A nanobody against an archaeal nuclease domain, mutation by mutation

The starting design is a 122-residue nanobody modelled against the Phage-Barnase-EndoU-ColicinE5/D-RelE like nuclease 2 domain-containing protein of a Candidatus Aenigmatarchaeota archaeon.

Target sequence: MHLFKDKFGRNIRLTEERLQHIITDHPELLKPTGKIEETLMFPSIVIKSEDDPYVWLYYRPYKVFTRQKSFLLVIVKISNGEGFAITAFFVKNLQKGEVVWKA

Starting nanobody: QVQLVESGGGSAQPGGSLRLSCAVSGSGFIIIAMGWFRQAPGKQRELVARIYAGGDDTNYADSVKGRFTISRDNGWNTVYLQSNSLKPEDSAVYYCNVWGFNLRSLRPYHYWGQGTQVTVSS

Predicted complex (target, then binder):
């Protein structure tokens, strides 16, 4: 179990099962726990999903080897002032939704 | 292609139990949540139960709290609804739902099963 703080001071949990799922499905995400922590604490933008306002999308830009600038997306379910990380992977575009933080 | 196949529906007596199952197959998406919705004649489809990836956080409709339990297998290939203490008002078509993030379009989609009838009568 990994425990992180997000930008808003909430505890965000990442289970070993979720971490293994991220490692297996997104091997291009090197050092995933460190990047997830950075993205939760120091996002460039945070969006509430249009489909579920308790699903929060944390984006942070990273340069990935042979690619142009991309965002790490960390998807979090918020419940009772805490959260659980669902997954993390690189994307080029932001999702639609309510912007709740922008750096 | 994503396919959802429900099973375990049918008839029950008041106070009885049913276990619904939904087999999820396909690739090219990341599961955000799995769940069950239901629709009775003349009513809108309503959330019954949902389980989120990441910590197995759950949401239940107030009408089923304490009676129904949602769960999943380790691989997220199957979601279950254990439906105990059934009442006539639980009679409805129950739909399996997967909320998935499509890896090509990078957009969320809701995927639905065909539905399975649950009928509770004396």
């Amino acid at each position: 179990m990994h425990l992180f703080k997000d930008k808003f001071g909430r505890n965000i949990r990442l289970t070993e099962e979720r971490l293994q799922h991220i490692i297996t499905d997104h091997p291009e995400l090197l050092k995933p726990t460190g990047k997830i922590e950075e993205t939760l604490m120091f996002p460039s933008i945070v969006i509430k999903s249009e489909d579920d306002p308790y699903v929060w999308l944390y984006y942070r830009p990273y340069k990935v080897f042979t690619r142009q600038k991309s965002f790490l997306l960390v998807i979090v379910k918020i419940s009772n002032g805490e959260g659980f990380a669902i997954t993390a992977f690189f994307v080029k575009n932001l999702q639609k939704g309510e912007v709740v933080w922008k750096a | 292609q994503v396919q959802l196949v429900e099973s375990g529906g049918g008839s029950a007596q008041p106070g009885g139990s049913l276990r619904l199952s939904c087999a999820v197959s396909g690739s090219g998406f990341i599961i955000i949540a799995m769940g069950w919705f239901r629709q009775a004649p003349g009513k809108q489809r309503e959330l019954v139960a949902r389980i989120y990836a990441g910590g197995d956080d759950t949401n239940y409709a107030d009408s089923v709290k304490g009676r129904f339990t949602i769960s999943r297998d380790n691989g997220w290939n199957t979601v279950y609804l254990q439906s105990n203490s059934l009442k006539p008002e639980d009679s409805a078509v129950y739909y399996c739902n997967v909320w998935g993030f499509n890896l090509r379009s990078l957009r969320p989609y809701h995927y639905w099963g065909q539905g399975t009838q649950v009928t509770v009568s004396s």

Both chains are numbered sequentially, without an antibody scheme. The nanobody sits mainly across the target's strands and their adjoining loops. In CDR1, I30 rests on target H26, T87 and F89. In CDR2, R50 and Y52 engage target D52, while D57 pairs with target K77. In CDR3, W99 lies against target S49, D51, D52 and V55, and F101, L106 and P108 gather around target Q95 and nearby hydrophobic residues.

Every structure and every effect on binding here is computed, not measured. Each variant is built on the best design so far, the incumbent, and compared with it. All mutations are in the binder.

The first variant is G54T, at a CDR2 glycine that only grazes target T15, R18, F84 and A85. G54T is predicted to weaken binding. The complex has no reliable pose, so there are no new contacts to read, but a branched side chain may be hard to fit where the backbone passes so near the target. The starting design stays.

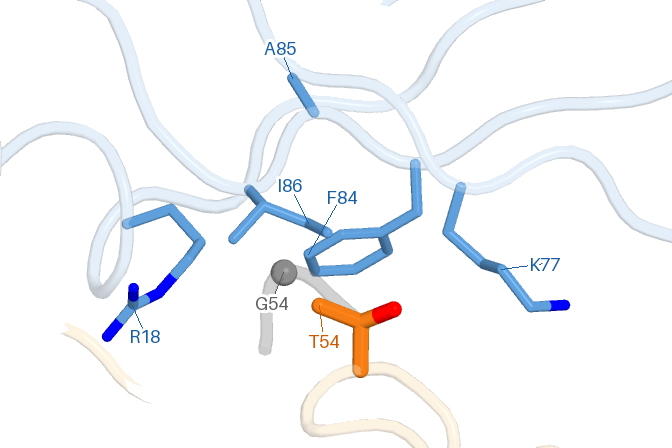
G54T near target R18, F84, A85 and I86, with the old side chain gray, the new one orange and target residues blue. Only one of the repeated predictions is pictured each time, with dashes for its possible hydrogen bonds; some don't hold up in repeat predictions, and the text doesn't count them.

Next is D57I+L106G. D57 in CDR2 forms a salt bridge with target K77 and a hydrogen bond to S79; L106 in CDR3 lies on target F89 and V91 and hydrogen-bonds to Q95 through its backbone. For this binder, the pair is expected to help binding greatly, and it becomes the incumbent. I57 packs against target K77, S79 and F84, and G106 keeps the backbone bond. Binder L103 now reaches target F89, while binder R50 loses its salt bridge to target D52. Isoleucine plausibly suits the phenylalanine ring and the lysine's hydrocarbon stem, though this variant cannot divide the credit between the two mutations.

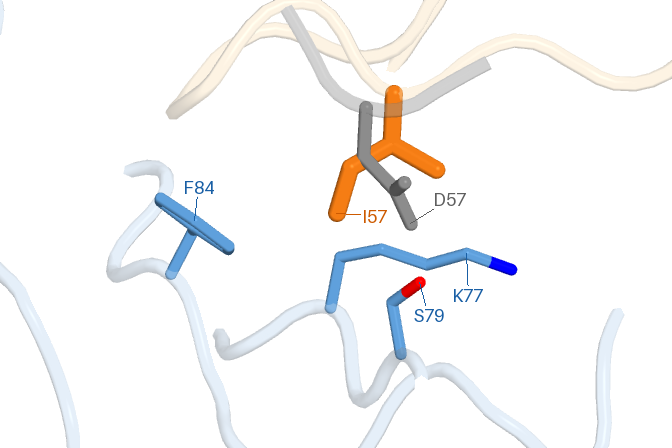
D57I beside target K77, S79 and F84.

Two changes are then made in CDR2: Y52N+I57Y. Y52 hydrogen-bonds to target D52 and leans on K77, and I57 covers target K77, S79 and F84. The predicted outcome is a steep decline, with no dependable pose. Asparagine may be too short to replace the tyrosine, or the new ring at 57 too bulky; either could be responsible.

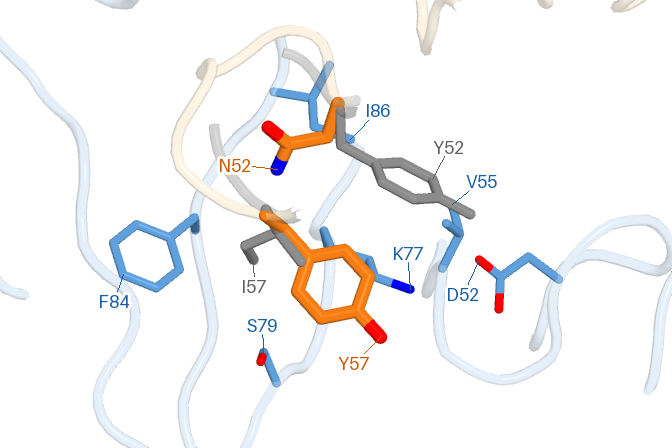
Y52N+I57Y laid onto the earlier design's pose, with target D52, V55, K77, S79 and F84.

G54E puts an acid at the glycine, which in the incumbent brushes target R18, F84, A85 and I86. The call is that predicted binding is sharply down. No convincing complex forms. Although target R18 offers a positive charge, glutamate probably has to squeeze against the hydrophobic strand residues, a poor setting for a carboxylate.

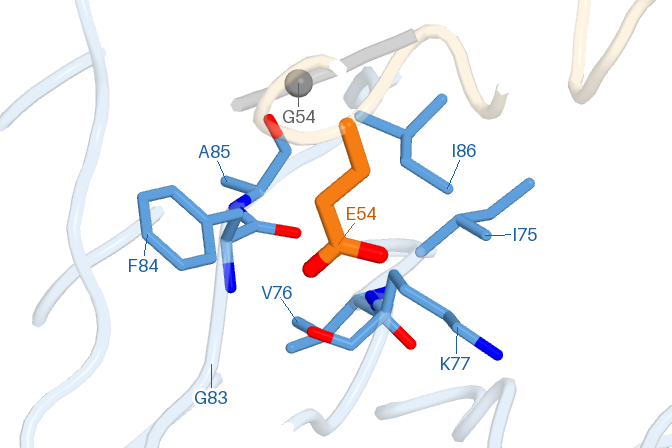
G54E laid onto the earlier design's pose, with target K77, F84, A85 and I86.

A53P+G54A alters the same glycine and its neighbor A53, which rests on target R18. The pair has essentially no effect on predicted binding. P53 keeps R18 and adds target I86, A54 settles on target F84 and I86, and binder N59 gains a hydrogen bond to target K77, while binder L103 leaves target F89. Small nonpolar groups seem to fit here, but the extra contacts bring no net gain, and the incumbent stands.

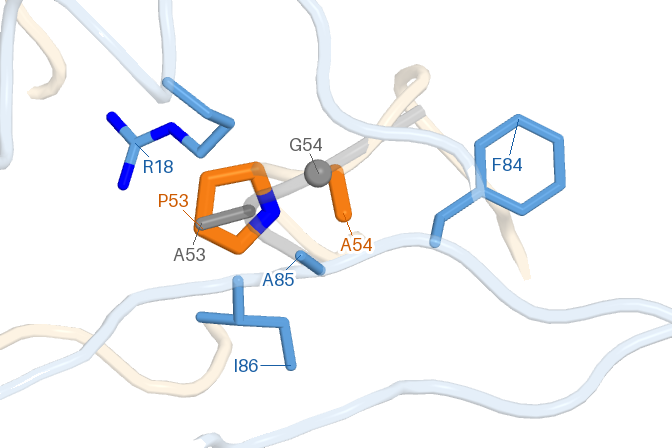
A53P+G54A with target R18, F84, A85 and I86.

I57P replaces the isoleucine that spans target K77, S79 and F84. In this binder, proline is predicted to hinder binding. It retains only F84. Binder Y52 gains a hydrogen bond to target K77, but one between binder H110 and target D51 disappears. The compact ring probably covers too little of the patch, and it may also constrain the CDR2 backbone.

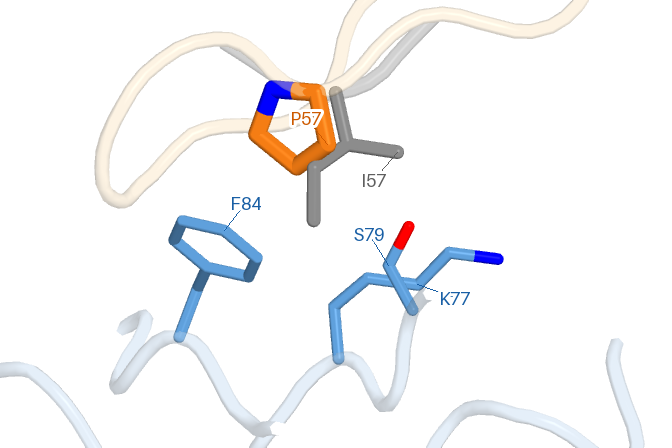
I57P with target K77, S79 and F84.

The next change is Y52W+I57A, at the tyrosine bonded to target D52 and the isoleucine on target K77, S79 and F84. The computed outcome is a large decline, and the binder's placement becomes uncertain. Tryptophan lacks the tyrosine's hydroxyl and alanine gives up most of the isoleucine's surface, so both are reasonable suspects.

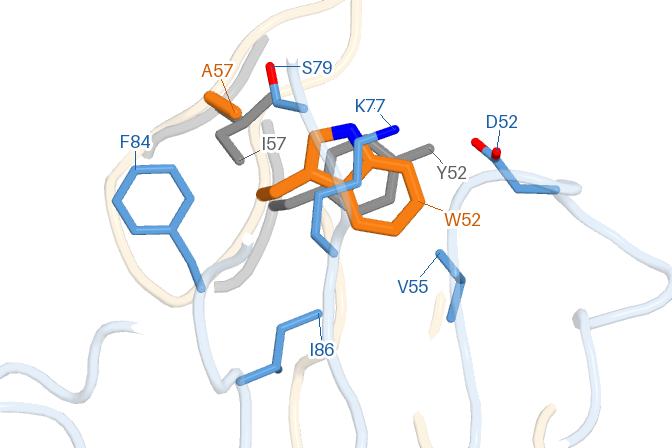
Y52W+I57A with target D52, V55, K77, S79 and F84.

G54N tries a neutral amide at the glycine skimming target R18, F84, A85 and I86. Here the prediction is that binding is far down, again without a trustworthy pose. Asparagine often substitutes well for glycine in turns and carries no charge, which suggests that the difficulty is bulk or polarity against this surface.

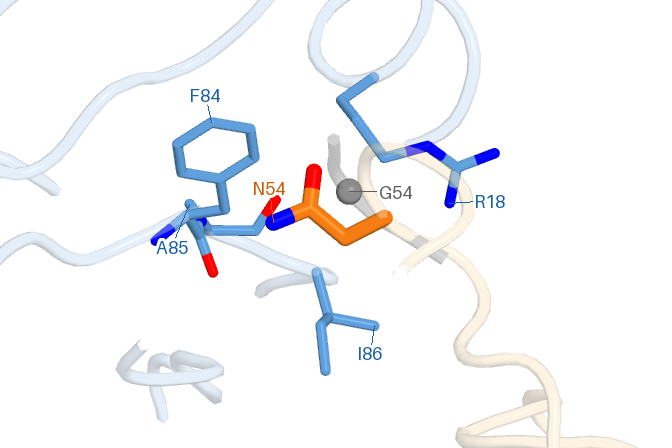
G54N with target R18, F84, A85 and I86.

I30L+I57L swaps two isoleucines for their isomer. I30 in CDR1 contacts target H26, T87 and F89, and I57 contacts target K77, S79 and F84. The pair weakens predicted binding. L57 keeps all three partners, whereas L30 keeps H26 and F89 but lets go of T87. Branching close to the backbone may give a better fit, although the loss cannot be assigned to either position alone.

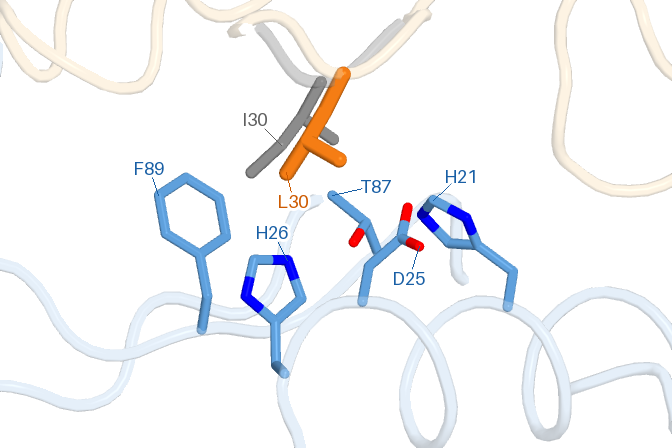
I30L with target H21, H26, T87 and F89.

S105R changes a CDR3 serine that has no persistent contact with the target. For this binder, arginine is predicted to help binding, and the variant takes over as the incumbent, carrying D57I+S105R+L106G. R105 makes no persistent contact either, so the contacts do not explain the gain. An effect on loop conformation or overall charge is possible.

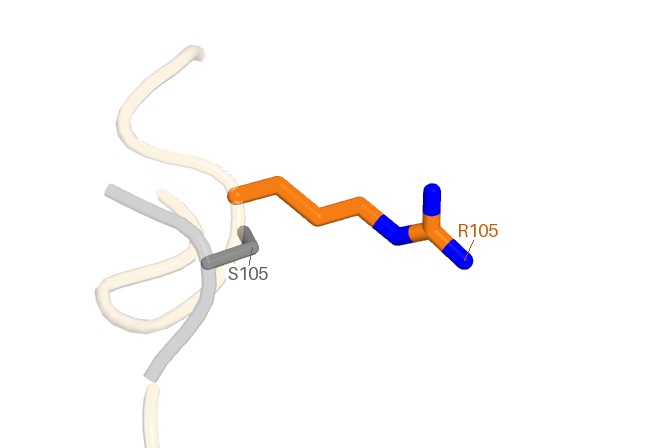
S105R, with no target residue close enough to be drawn.

G54A is now made by itself, at a glycine lightly touching target R18, F84 and A85. The modelled outcome is no real change. As it did alongside P53, the alanine meets target F84 and I86. There appears to be room for a methyl group but little reward for it, and the incumbent keeps its glycine.

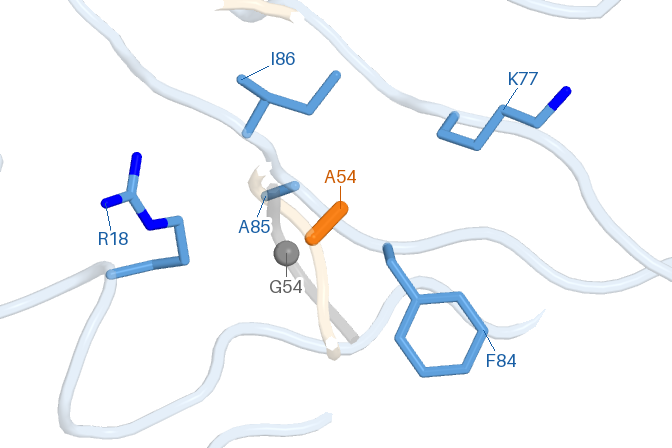
G54A with target R18, F84, A85 and I86.

I32W enlarges a CDR1 residue that is only just in contact with target I86. The call for this mutation is that computed binding falls a long way. No reliable pose emerges. A light contact need not mean spare room, and the indole probably exceeds the space between the binder's loops and the target's strands.

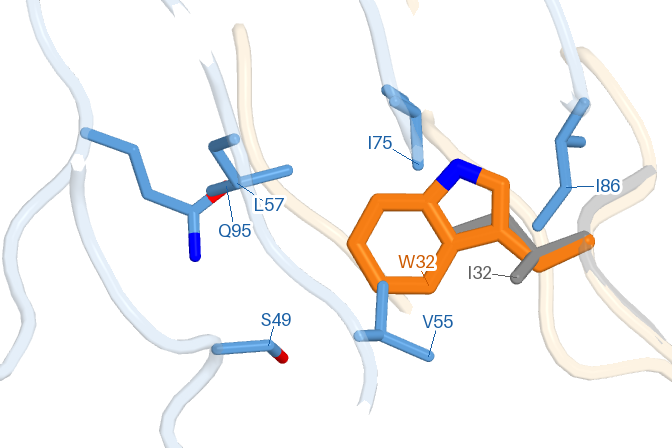
I32W laid onto the earlier design's pose, with target V55, L57, I75 and I86.

G54D brings a short acidic side chain to the glycine beside target R18, F84 and A85. It is predicted to weaken binding severely, and the pose is again unresolved. With threonine, glutamate, asparagine and aspartate all unfavorable and alanine tolerated, the simplest reading is a tight, largely nonpolar gap. These variants do not separate size from polarity.

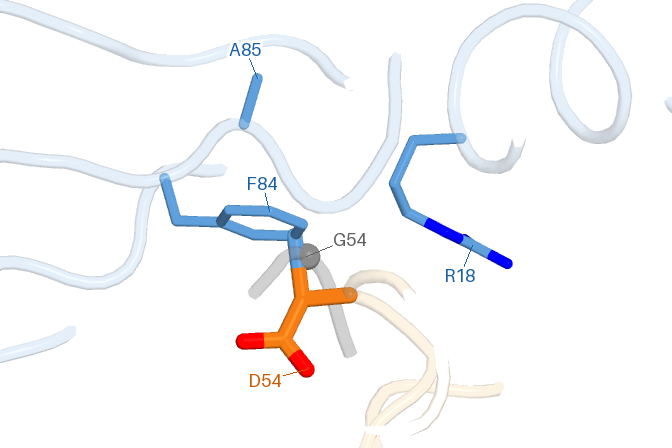
G54D with target R18, F84 and A85.

Y52T changes only the tyrosine, which hydrogen-bonds to target D52 and packs against target V55 and K77. For this binder, threonine is expected to hinder binding badly. The nanobody adopts a different pose, in which T52 has no lasting target contact. A hydroxyl alone is evidently insufficient; the ring probably both supplies packing and carries the hydroxyl out to the aspartate. This also fits the two double mutants that lacked Y52.

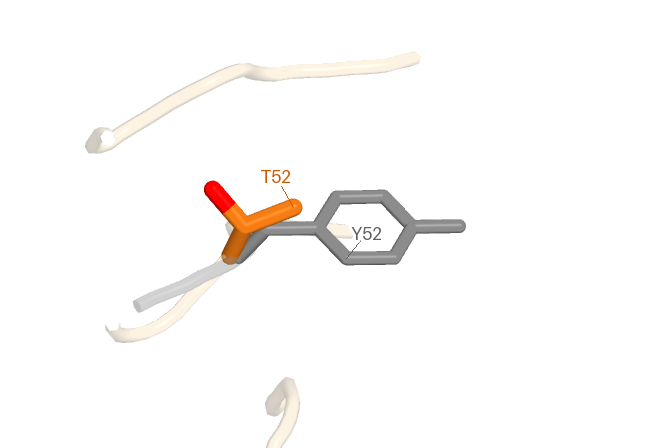
Y52T, with the old binder laid onto the new pose and no target residue close enough to be drawn.

G106L restores the original leucine in CDR3, where the glycine now only skims target Q95. The outcome is a decline in predicted binding. The pose shifts, and L106 lands on target V55 and I86 instead of its original partners, F89 and V91. Glycine thus matters in this background, perhaps by letting the loop lie properly, which suggests that L106G contributed to the earlier gain.

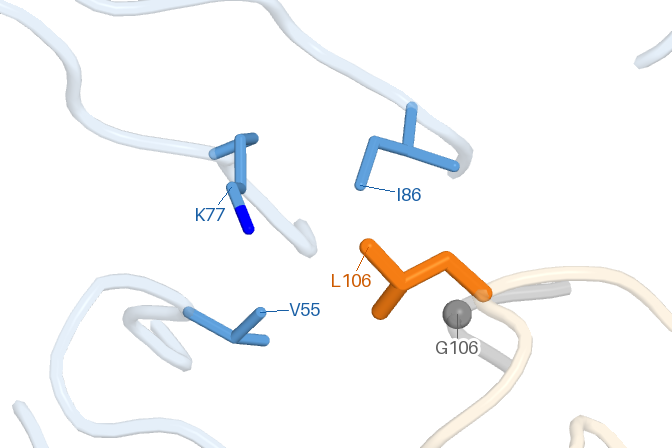
G106L, with the old binder laid onto the new pose, near target V55, K77 and I86.

F101L trims the CDR3 ring that rests on target L73 and F89. The verdict is that predicted binding is down. L101 holds F89 but not L73. Binder I32 picks up target I75 and I86, while binder I30 slips off target F89. The broader aromatic side chain likely fills this hydrophobic patch better and helps keep neighboring loops in register.

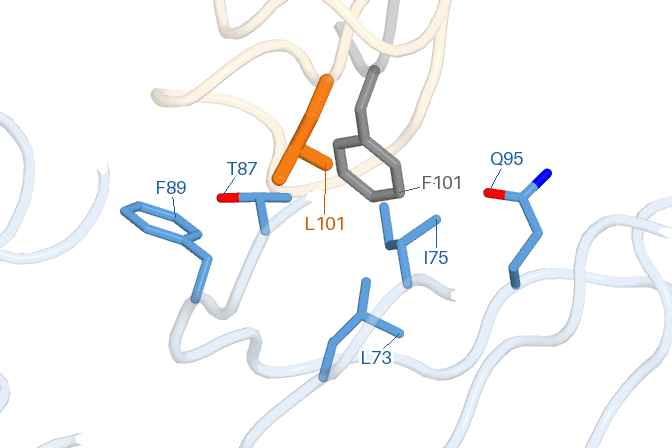
F101L with target L73, I75, F89 and Q95.

P108F puts an aromatic ring in place of a CDR3 proline that packs against target Q95 alone. P108F improves predicted binding by a wide margin and becomes the incumbent. F108 keeps Q95 and extends to target L57 and I75. Binder I32 now packs on target I86, and binder G106 regains its backbone hydrogen bond to target Q95, although binder F101 leaves target L73. The ring most likely buries hydrophobic strand surface that proline could not reach.

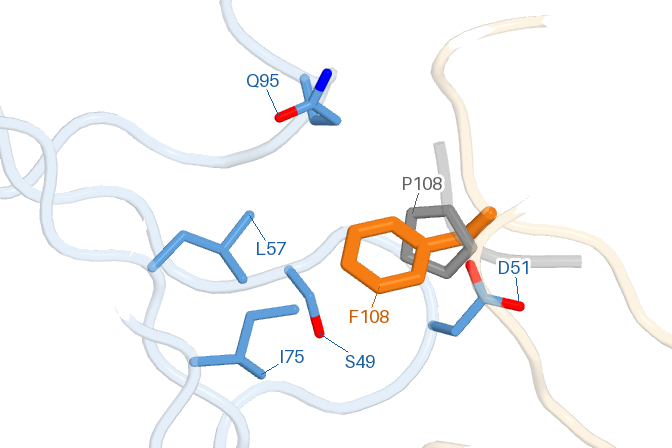
P108F with target L57, I75 and Q95.

That last variant, D57I+S105R+L106G+P108F, is the best overall, with a confidently modelled interface and predicted binding far better than at the start.

Final nanobody: QVQLVESGGGSAQPGGSLRLSCAVSGSGFIIIAMGWFRQAPGKQRELVARIYAGGDITNYADSVKGRFTISRDNGWNTVYLQSNSLKPEDSAVYYCNVWGFNLRRGRFYHYWGQGTQVTVSS

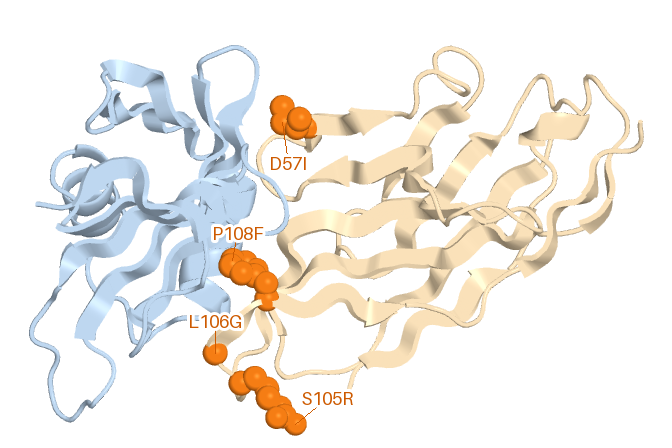
The final complex, with the target pale blue, the binder pale orange and the side chains that differ from the start as orange spheres.

The predictions favor well-fitted hydrophobic coverage of this target's strands, with a few hydrogen bonds to its loops. In CDR3, that means phenylalanine at 108 against target L57, I75 and Q95, and phenylalanine at 101, alongside L103, against target F89. Glycine is preferred to leucine at 106, whose backbone bonds to target Q95, and arginine to serine at 105, for reasons that remain unclear. Binder W99 on target S49, D51, D52 and V55, and binder H110 bonded to target D51, also belong to the interface, though neither is tested by mutation.

In CDR2, the predictions favor tyrosine at 52, reaching target D52, and isoleucine at 57, over target K77, S79 and F84; the starting salt bridges appear dispensable. In CDR1, they support keeping the isoleucines at 30 and 32, on target H26, T87 and F89 and on target I86 respectively. They argue against polar side chains larger than alanine at 54, tryptophan at 32, proline at 57, and smaller replacements for the rings at 52 and 101.